The target is the toxin component of a Fic family toxin-antitoxin system from Streptomycetaceae. Its binding site is a largely hydrophobic surface of helices and adjoining loops, with acidic residues along one edge. The binder is a nanobody.

Target sequence: MILRVDRAWLLDIAHQFLPRDPDITDFGSLAAAVARHVDEVMDVPVYGGVNQRAAALMHQLVRVPALEFGNEHFAAVVAASYLSASGVIVTAEPKQAVELAGRIRNGQADVRDVAEAIRSWYR

Starting nanobody: QLQLVESGGGLVQAGGSMRLSCAASGSIINAFMGWHRQAPGKQRELVAAIIGGITNYDDSVKGRFTISRDNTKNTVYLQMNSLKVEDTAVYYCARFLIDSRSWRLYWGQGTQVTVSS

Folding the sequences together gives this model.
């Protein structure tokens, strides 16, 4: 069974891991990230693997910022946390994740591209 | 420096129960904590994780193992029931520390669990 997370989990990550504890400016984006990563069509997951779900969370949170600041860092930490919680041993450095977030912000990576890039975050 | 110390392992007969403990040198409130295991010749695999208010279990241990924590003692537990020979492994407590400057996984020394038939 693949891990499902919720909005409270996203709020906990923002509070615990981001410097200066930014305010939430769009709770709807958090709800959208939650809905996206568990989405199904006719009982078939849209995002069927751990990488795809981590990518769905990360892509949403970059494209539609939820925080007053630090959204790319937040999205990267969410993806890494999701992988770790799913049992993946993450070996990437934060710089790799920030670079990927930049590609998302610039419109240069869709969810599929993000999921593929995330494969390099672990061995 | 963060330290994680596992205890509670040993020899148990199949069908038995055992509780592992992991004492942390610092606060574990809202920490990403987990139990992994490594059988001889196999890679280390996740057994259970507790992250915020969410727990996650490997399918092979669901319904038999329970992860929990006591924040006042900075201790994470793994209650293992209905043990099977295939549960034999070294069990490691883990903490995943994530911040803007580094992502690090901390491990304890491990505690041996041996399940005899």
């Amino acid at each position: 069974m693949i891990l499902r997370v919720d909005r409270a989990w996203l709020l906990d990550i923002a509070h615990q891991f981001l410097p200066r504890d930014p305010d939430i400016t769009d709770f709807g984006s958090l709800a959208a990230a939650v809905a996206r990563h568990v989405d199904e069509v006719m009982d078939v997951p849209v995002y069927g693997g751990v990488n795809q779900r981590a990518a769905a969370l990360m892509h949403q949170l970059v494209r539609v910022p939820a925080l007053e600041f630090g959204n790319e860092h937040f999205a990267a930490v969410v993806a890494a946390s999701y992988l770790s919680a799913s049992g993946v041993i993450v070996t990437a450095e934060p710089k790799q994740a920030v670079e990927l977030a930049g590609r998302i912000r610039n419109g240069q990576a869709d969810v599929r591209d993000v999921a593929e890039a995330i494969r390099s975050w672990y061995r | 420096q963060l330290q994680l110390v596992e205890s509670g392992g040993g020899l148990v007969q199949a069908g038995g129960s055992m509780r592992l403990s992991c004492a942390a040198s610092g606060s574990i409130i809202n920490a990403f904590m987990g139990w992994h295991r490594q059988a001889p010749g196999k890679q280390r695999e996740l057994v259970a994780a507790i992250i915020g208010g969410i727990t996650n279990y490997d399918d092979s241990v669901k319904g038999r193992f329970t992860i929990s924590r006591d924040n006042t003692k900075n201790t994470v537990y793994l209650q293992m029931n209905s043990l099977k020979v295939e549960d034999t492994a070294v069990y490691y407590c883990a903490r995943f520390l994530i911040d803007s400057r580094s992502w690090r996984l901390y491990w304890g020394q491990g505690t041996q669990v041996t399940v005899s038939s």

Nothing here is measured in a lab: the structures are predicted, and each effect is judged from the modelled interface. Numbering runs sequentially along each chain and follows no antibody scheme.

In the starting nanobody, CDR1 faces target Ile13, Gln16 and Phe17, while CDR2 covers target Leu3, Val5, Trp9 and Ala85. CDR3 lies across the helix bearing target Ala80 and reaches the loop beyond it. Each variant is compared with the working design, meaning the best so far, and every swap is in the nanobody.

## Variant 1: CDR1 and CDR3

Asn30Leu/Ile98Asn is predicted to destabilize the complex severely, leaving no reliable pose. Asn30 originally rests against target Gln16, and Ile98 against target Val77, Ala80 and Ser81. Burying an amide on that mostly nonpolar patch is probably costly, though the two swaps cannot be separated.

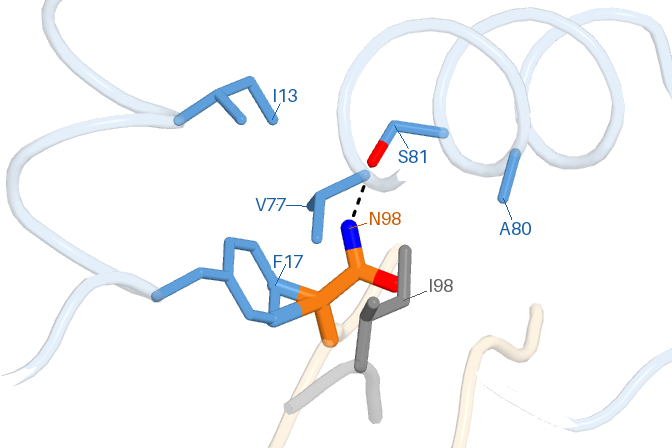
Ile98Asn near target Val77, Ala80 and Ser81, with the old side chain gray, the new one orange and target residues blue. These views use one predicted model apiece and draw its polar contacts as dashes; the discussion ignores those that don't recur across predictions.

## Variant 2: all three loops

Asn30Ser/Ala49Ile/Phe96His scores below the working design. Ser30 hydrogen-bonds to target Gln16, and Ile49 presses on target Ala85. His96 trades the phenyl ring's packing on target Ser84 and Val90 for a hydrogen bond to that serine, while nanobody Ile98 loses target Val77. The new bonds may not repay the lost hydrophobic contact.

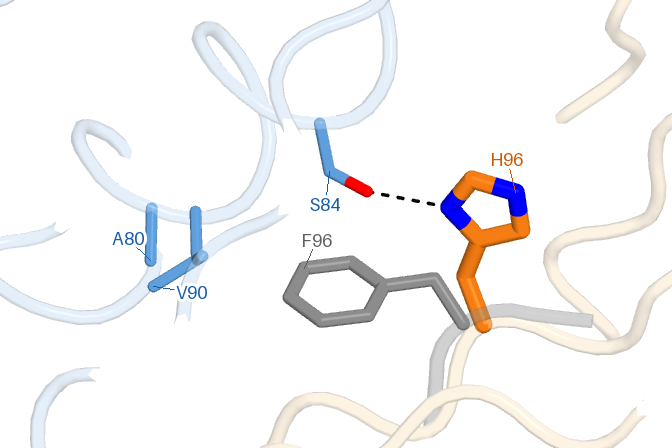
Phe96His beside target Ala80, Ser84 and Val90.

## Variant 3: position 30

Asn30Gly is expected to reduce affinity, and the model cannot place this variant with confidence. Glycine removes the side chain that meets target Gln16 and may also loosen CDR1. Either could account for the loss.

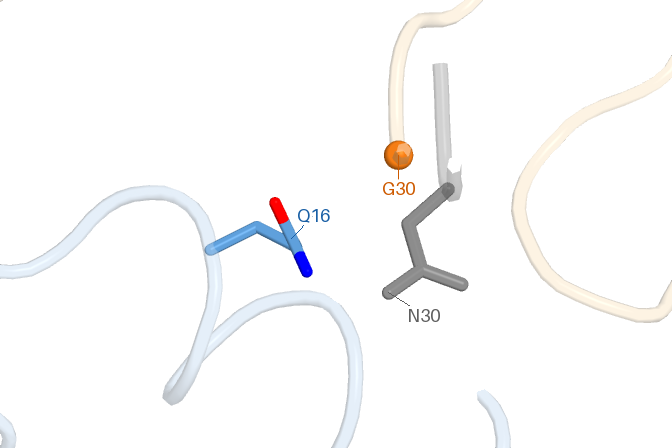
Asn30Gly next to target Gln16.

## Variant 4: positions 30 and 100

Asn30Leu/Ser100His is expected to be a much weaker binder. The original small, polar side chains touch target Gln16 and His73, respectively. Leucine cannot hydrogen-bond through its side chain and histidine adds bulk, but without a dependable pose the cause stays open.

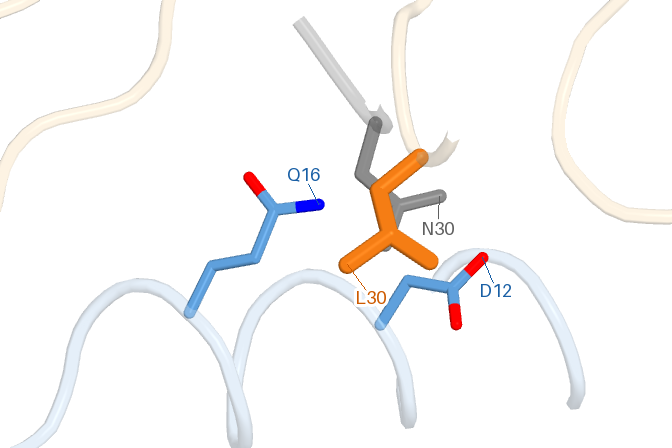
Asn30Leu near target Asp12 and Gln16.

## Variant 5: one swap per loop

With Asn30Ser/Ile51Gln/Arg101Phe, predicted binding weakens sharply and the pose becomes uncertain. Beforehand, Asn30 meets target Gln16, Ile51 lies against target Trp9 and Ala85, and Arg101 only grazes target Glu93 and Pro94. A polar glutamine may suit the nonpolar surroundings of position 51 poorly, although its effect is not isolated.

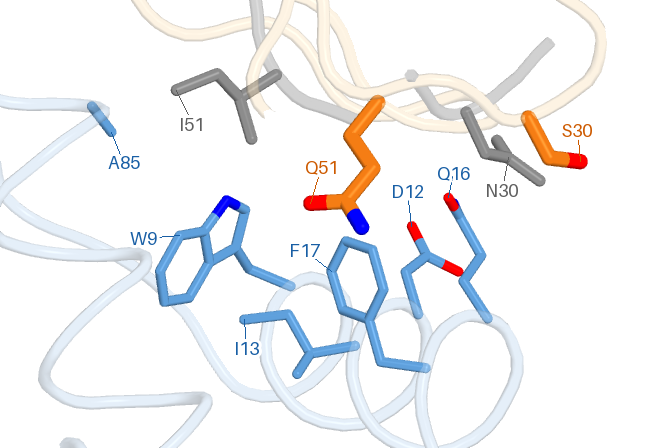
Ile51Gln and Asn30Ser among target Trp9, Gln16 and Ala85.

## Variant 6: positions 30, 100 and 102

Asn30Gln/Ser100Thr/Ser102Thr is predicted to strengthen binding and becomes the working design. Gln30 only brushes target Gln16 and Phe17, Thr100 keeps the contact with target His73, and Thr102 stays at the fringe near target Pro94. Each swap adds a carbon while preserving polarity, but the contacts do not explain the gain.

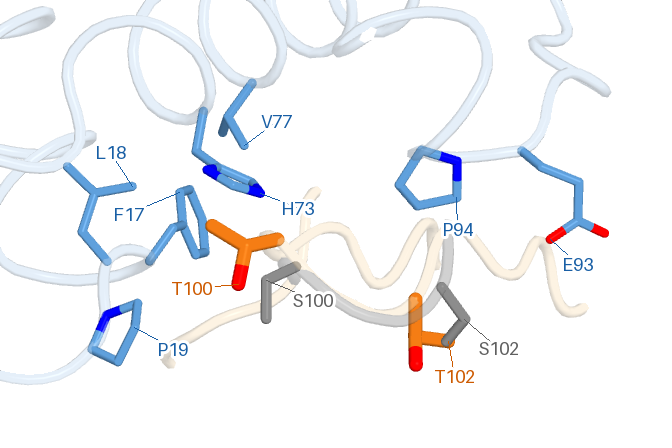
Ser100Thr and Ser102Thr near target His73, Glu93 and Pro94.

## Variant 7: CDR2 and CDR3

Ile54Lys/Trp103Val/Leu105Tyr scores far below the working design and yields no trustworthy pose. Trp103 had filled a pocket lined by target Ala76, Ala80, Val90, Pro94 and Trp121, among others, which valine is probably too small to span. The other swaps put a charge where Ile54 met target Val5 and Trp9, and a larger ring where Leu105 met target Ile89. All three may contribute.

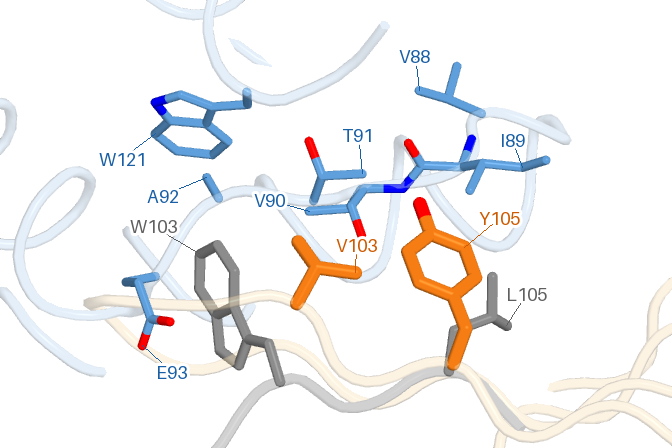
Trp103Val and Leu105Tyr, laid onto the earlier pose, near target Ile89, Val90 and Trp121.

## Variant 8: positions 29, 56 and 99

A large drop in affinity is expected from Ile29Gln/Asn56Leu/Asp99Met, whose placement is unresolved. Ile29 and Asp99 had been peripheral, whereas Asn56 touched target Leu3 and hydrogen-bonded to the backbone of target Ala85. A leucine side chain cannot make that bond, which is one plausible cause.

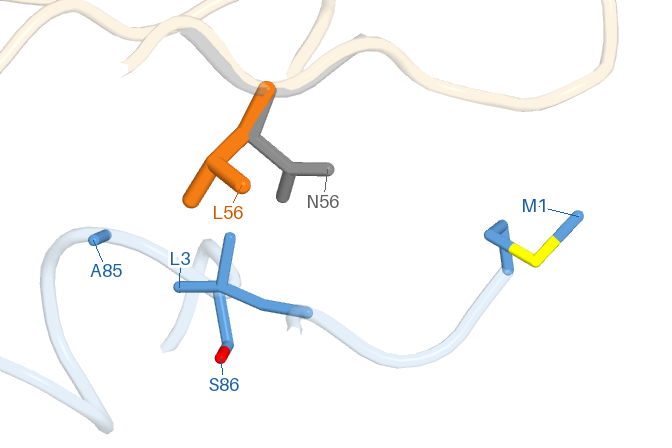
Asn56Leu, laid onto the earlier pose, beside target Met1, Leu3 and Ala85.

## Variant 9: positions 54 and 96

Ile54Tyr/Phe96Val is predicted to destabilize the complex greatly, and no convincing pose emerges. Tyrosine may crowd the spot on target Val5 and Trp9, while valine may fall short of target Ser84 and Val90, which Phe96 reaches. Size could matter here as much as hydrophobicity.

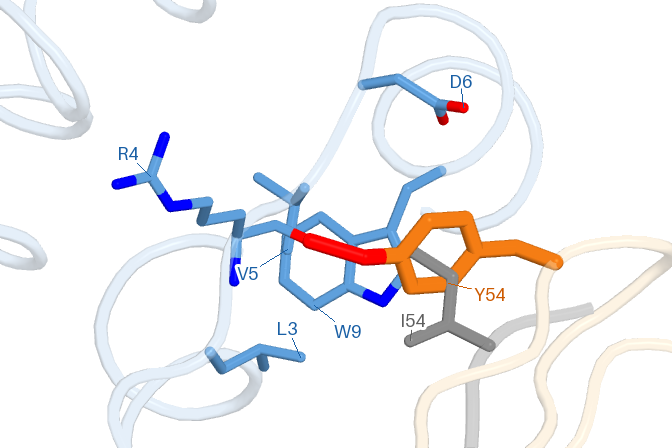
Ile54Tyr near target Val5, Asp6 and Trp9.

## Variant 10: positions 30, 51 and 99

Gln30Leu/Ile51Thr/Asp99Phe is expected to bind much more weakly. Two lightly engaged polar residues turn hydrophobic, while position 51 gains a hydroxyl where isoleucine met target Trp9 and Ala85. The modelled arrangement is too uncertain to show which matters.

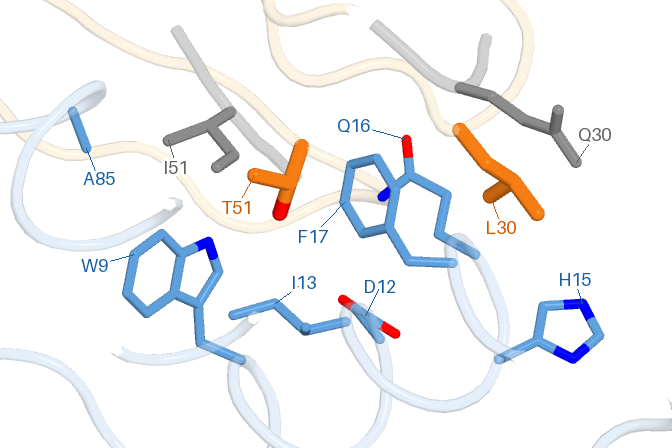
Ile51Thr and Gln30Leu among target Trp9, Gln16, Phe17 and Ala85.

## Variant 11: CDR1 and CDR2

Gln30His/Ile54Asn is predicted to weaken binding. His30 remains peripheral, and Asn54 exchanges packing on target Val5 and Trp9 for a hydrogen bond to target Asp6. Nanobody Asn56 and Asp59 also lose their bonds to the target backbone. As in variant 2, a new polar contact seems not to cover the losses.

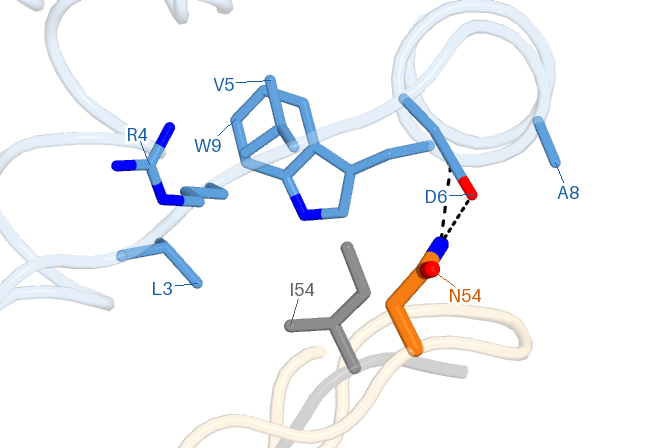
Ile54Asn beside target Val5, Asp6 and Trp9.

## Variant 12: neighbors in CDR2

Gly53His/Ile54Leu is expected to enhance affinity greatly, and both swaps are carried forward. Where glycine hardly reached target Asp12, His53 hydrogen-bonds to target Asp6 and lies against target Ala8 and Trp9. Leu54 preserves the contact with target Val5 and Trp9. The likely advantage is that the pair reaches the acidic edge while keeping the hydrophobic patch covered.

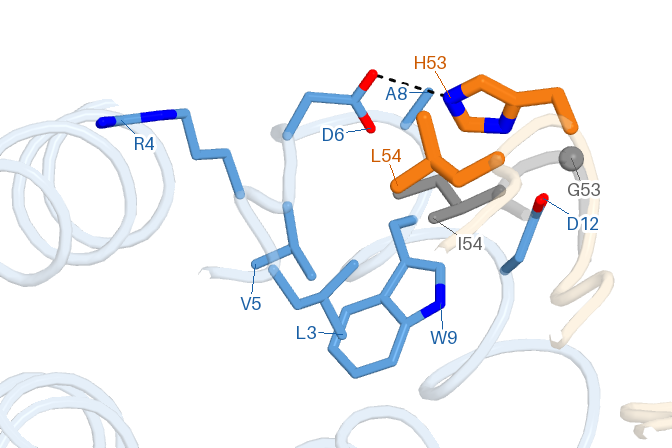
Gly53His and Ile54Leu with target Val5, Asp6, Ala8 and Trp9.

## Variant 13: position 53

His53Asp scores far below the working design. Aspartate holds no lasting contact, so the bond to target Asp6 and the packing on target Ala8 and Trp9 disappear. This single swap shows that position 53 matters in the model. Repulsion from target Asp6 and Asp12 probably adds to the cost of losing the ring.

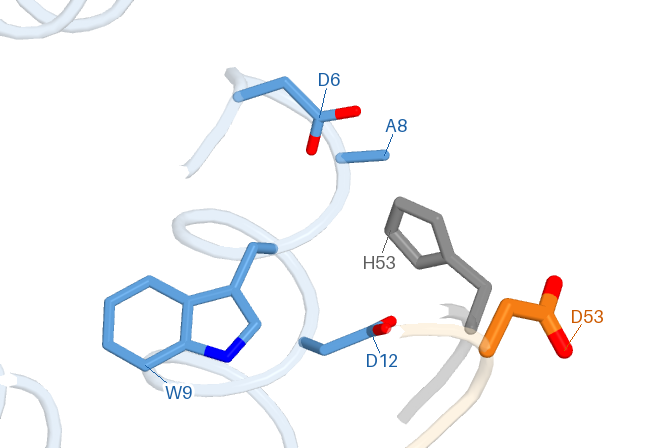
His53Asp near target Asp6, Ala8, Trp9 and Asp12.

## Variant 14: positions 57 and 100

Predicted binding is much weaker with Tyr57Glu/Thr100Gly. Position 57 only skims target Met1 before and after, while Gly100 gives up the contact with target His73. So small a contact change hardly explains the size of the drop; a floppier CDR3 or the added charge may be involved.

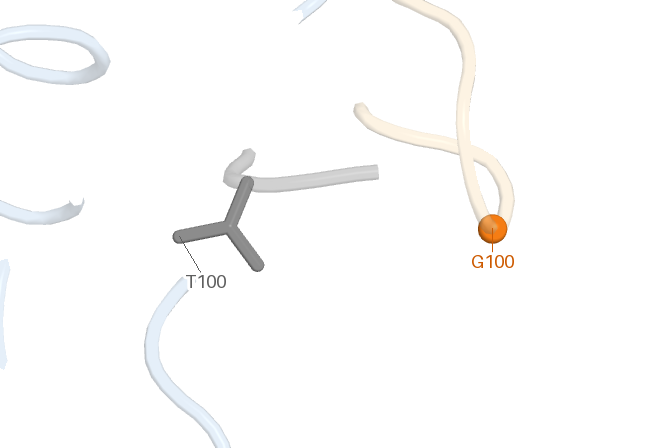
Thr100Gly, with the old binder laid onto the new pose and no target residue close enough to draw.

## Variant 15: positions 49, 54 and 101

Ala49Gly/Leu54Ile/Arg101Ile is expected to be a weaker binder. Gly49 loses a light touch on target Ala85, and Ile54 keeps target Trp9 but no longer meets target Val5. Position 101 remains marginal near target Pro94. Leucine's shape may fit better at 54, though contacts also shift elsewhere.

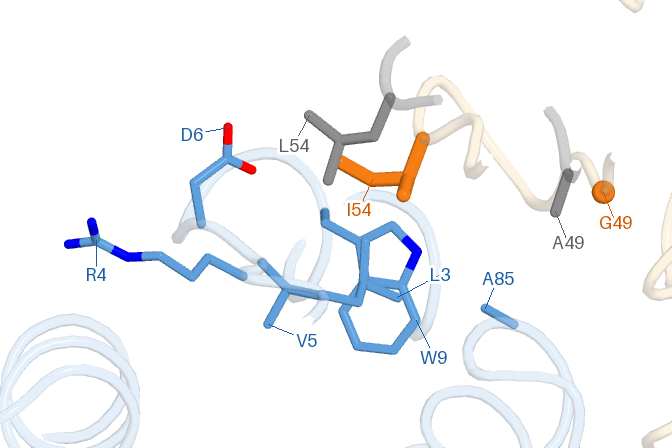
Leu54Ile and Ala49Gly with target Val5, Trp9 and Ala85.

## Variant 16: positions 32, 51 and 56

Phe32Tyr/Ile51Lys/Asn56Leu is predicted to destabilize the complex heavily, with no credible pose. Phe32 had contacted target Trp9, Ile13 and Phe17, and Ile51 target Leu3 and Ala85. A hydroxyl and a charge may be hard to bury there, and Leu56 again removes the amide that bonds to the target backbone.

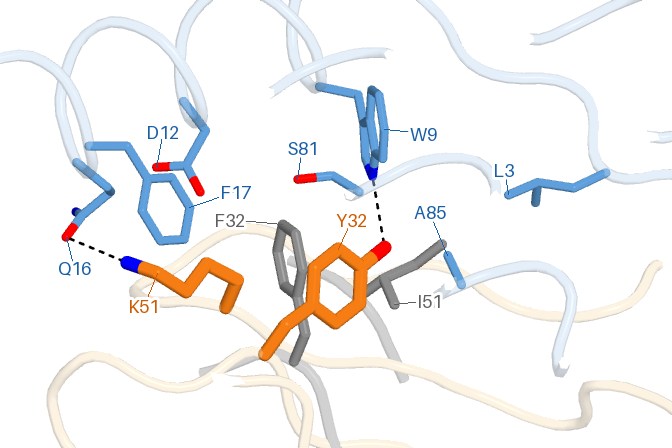
Phe32Tyr and Ile51Lys among target Leu3, Trp9, Phe17 and Ala85.

## Variant 17: position 32

Phe32Val is predicted to stabilize the complex and joins the working design. The ring had touched target Trp9, Ile13 and Phe17, whereas valine sits on target Ser81, Ser84 and Ala85. Nanobody Gln30 gains a hydrogen bond to the backbone of target Gln16, and Ala49 closes on target Ala85, although Ile51 leaves target Leu3 and Ala85. The smaller side chain may let the loops settle more snugly.

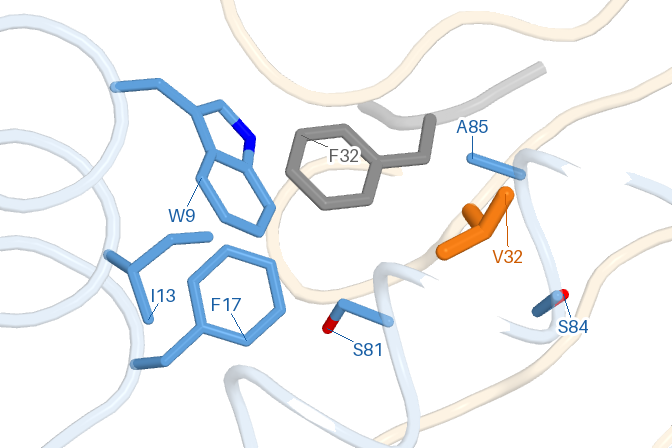
Phe32Val with target Phe17, Ser81, Ser84 and Ala85.

## Variant 18: positions 30, 53 and 96

Gln30Gly/His53Gly/Phe96Leu is expected to reduce affinity sharply. Gly30 loses the bond to the backbone of target Gln16, and Gly53 loses bonds to target Asp6 and Asp12 along with the ring's packing. Leu96 retains target Ala80, Ser84 and Val90 and adds target Ser81. The glycines are therefore the likelier causes, in line with variants 3 and 13.

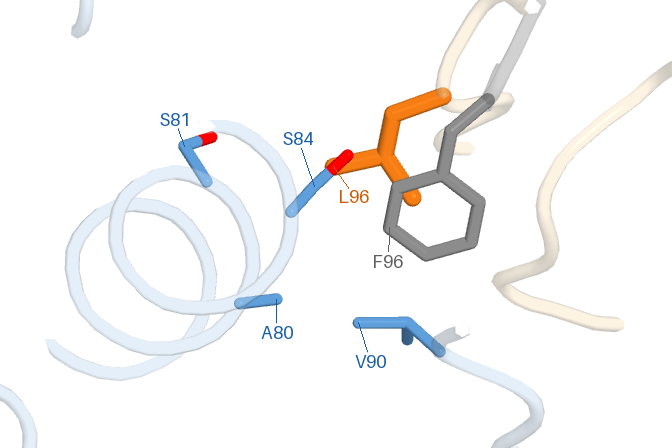
Phe96Leu beside target Ala80, Ser81, Ser84 and Val90.

## Variant 19: positions 51 and 102

Ile51Ala/Thr102Ser scores about level with the working design and is not adopted. Ala51 gives up packing on target Trp9, Ile13 and Phe17, but its backbone hydrogen-bonds to that tryptophan, and the His53 backbone gains a bond to target Asp12. Ser102 stays peripheral. The new bonds may offset the lost packing.

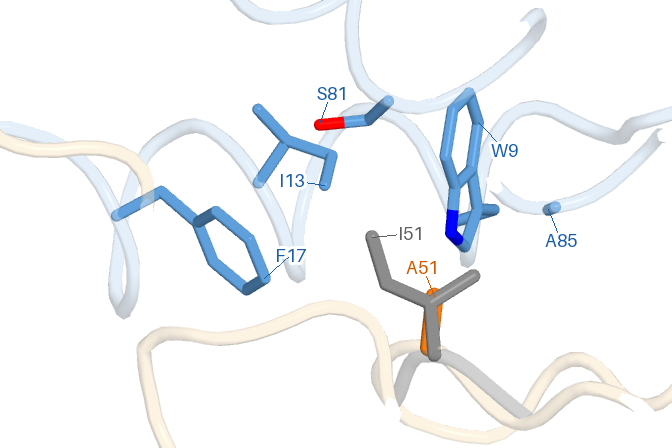
Ile51Ala near target Trp9, Ile13 and Phe17.

## The resulting design

The best design overall is variant 17, which carries Asn30Gln/Phe32Val/Gly53His/Ile54Leu/Ser100Thr/Ser102Thr. It scores far above the start, and its interface is predicted with confidence.

Final sequence: QLQLVESGGGLVQAGGSMRLSCAASGSIIQAVMGWHRQAPGKQRELVAAIIGHLTNYDDSVKGRFTISRDNTKNTVYLQMNSLKVEDTAVYYCARFLIDTRTWRLYWGQGTQVTVSS

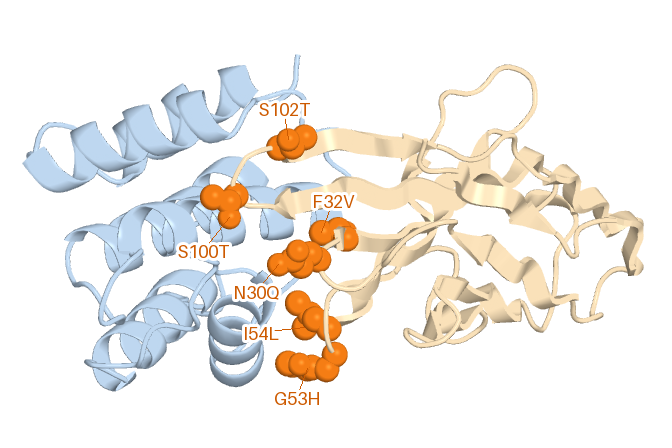
The whole final complex, with the target pale blue, the binder pale orange and side chains that differ from the start as orange spheres.

## What the target wants

In CDR2, the predictions favor histidine at 53, bonding to target Asp6 and Asp12 while resting on target Trp9. They also favor leucine at 54 over the neighboring hydrophobic patch and asparagine at 56 for the backbone of target Ala85, though that evidence comes from combined swaps. Position 51 appears to accept isoleucine or alanine. In CDR1, valine is preferred to phenylalanine at 32, and glutamine at 30 reaches the backbone of target Gln16.

In CDR3, the favored designs keep Trp103 in its pocket, hydrophobic Phe96 and Ile98 on the helix face, and a small polar residue at 100 against target His73. Nanobody Leu105 and framework Trp107 cover target Ile89.

The clearest things to avoid are aspartate at 53 and glycine at 30, each tested alone. Combined swaps also argue against leucine at 30 or 56, a small side chain at 103, and polar or charged residues at 51, 54, 96 or 98. Overall, the predictions favor adding hydrogen bonds at the rim while keeping the hydrophobic center covered.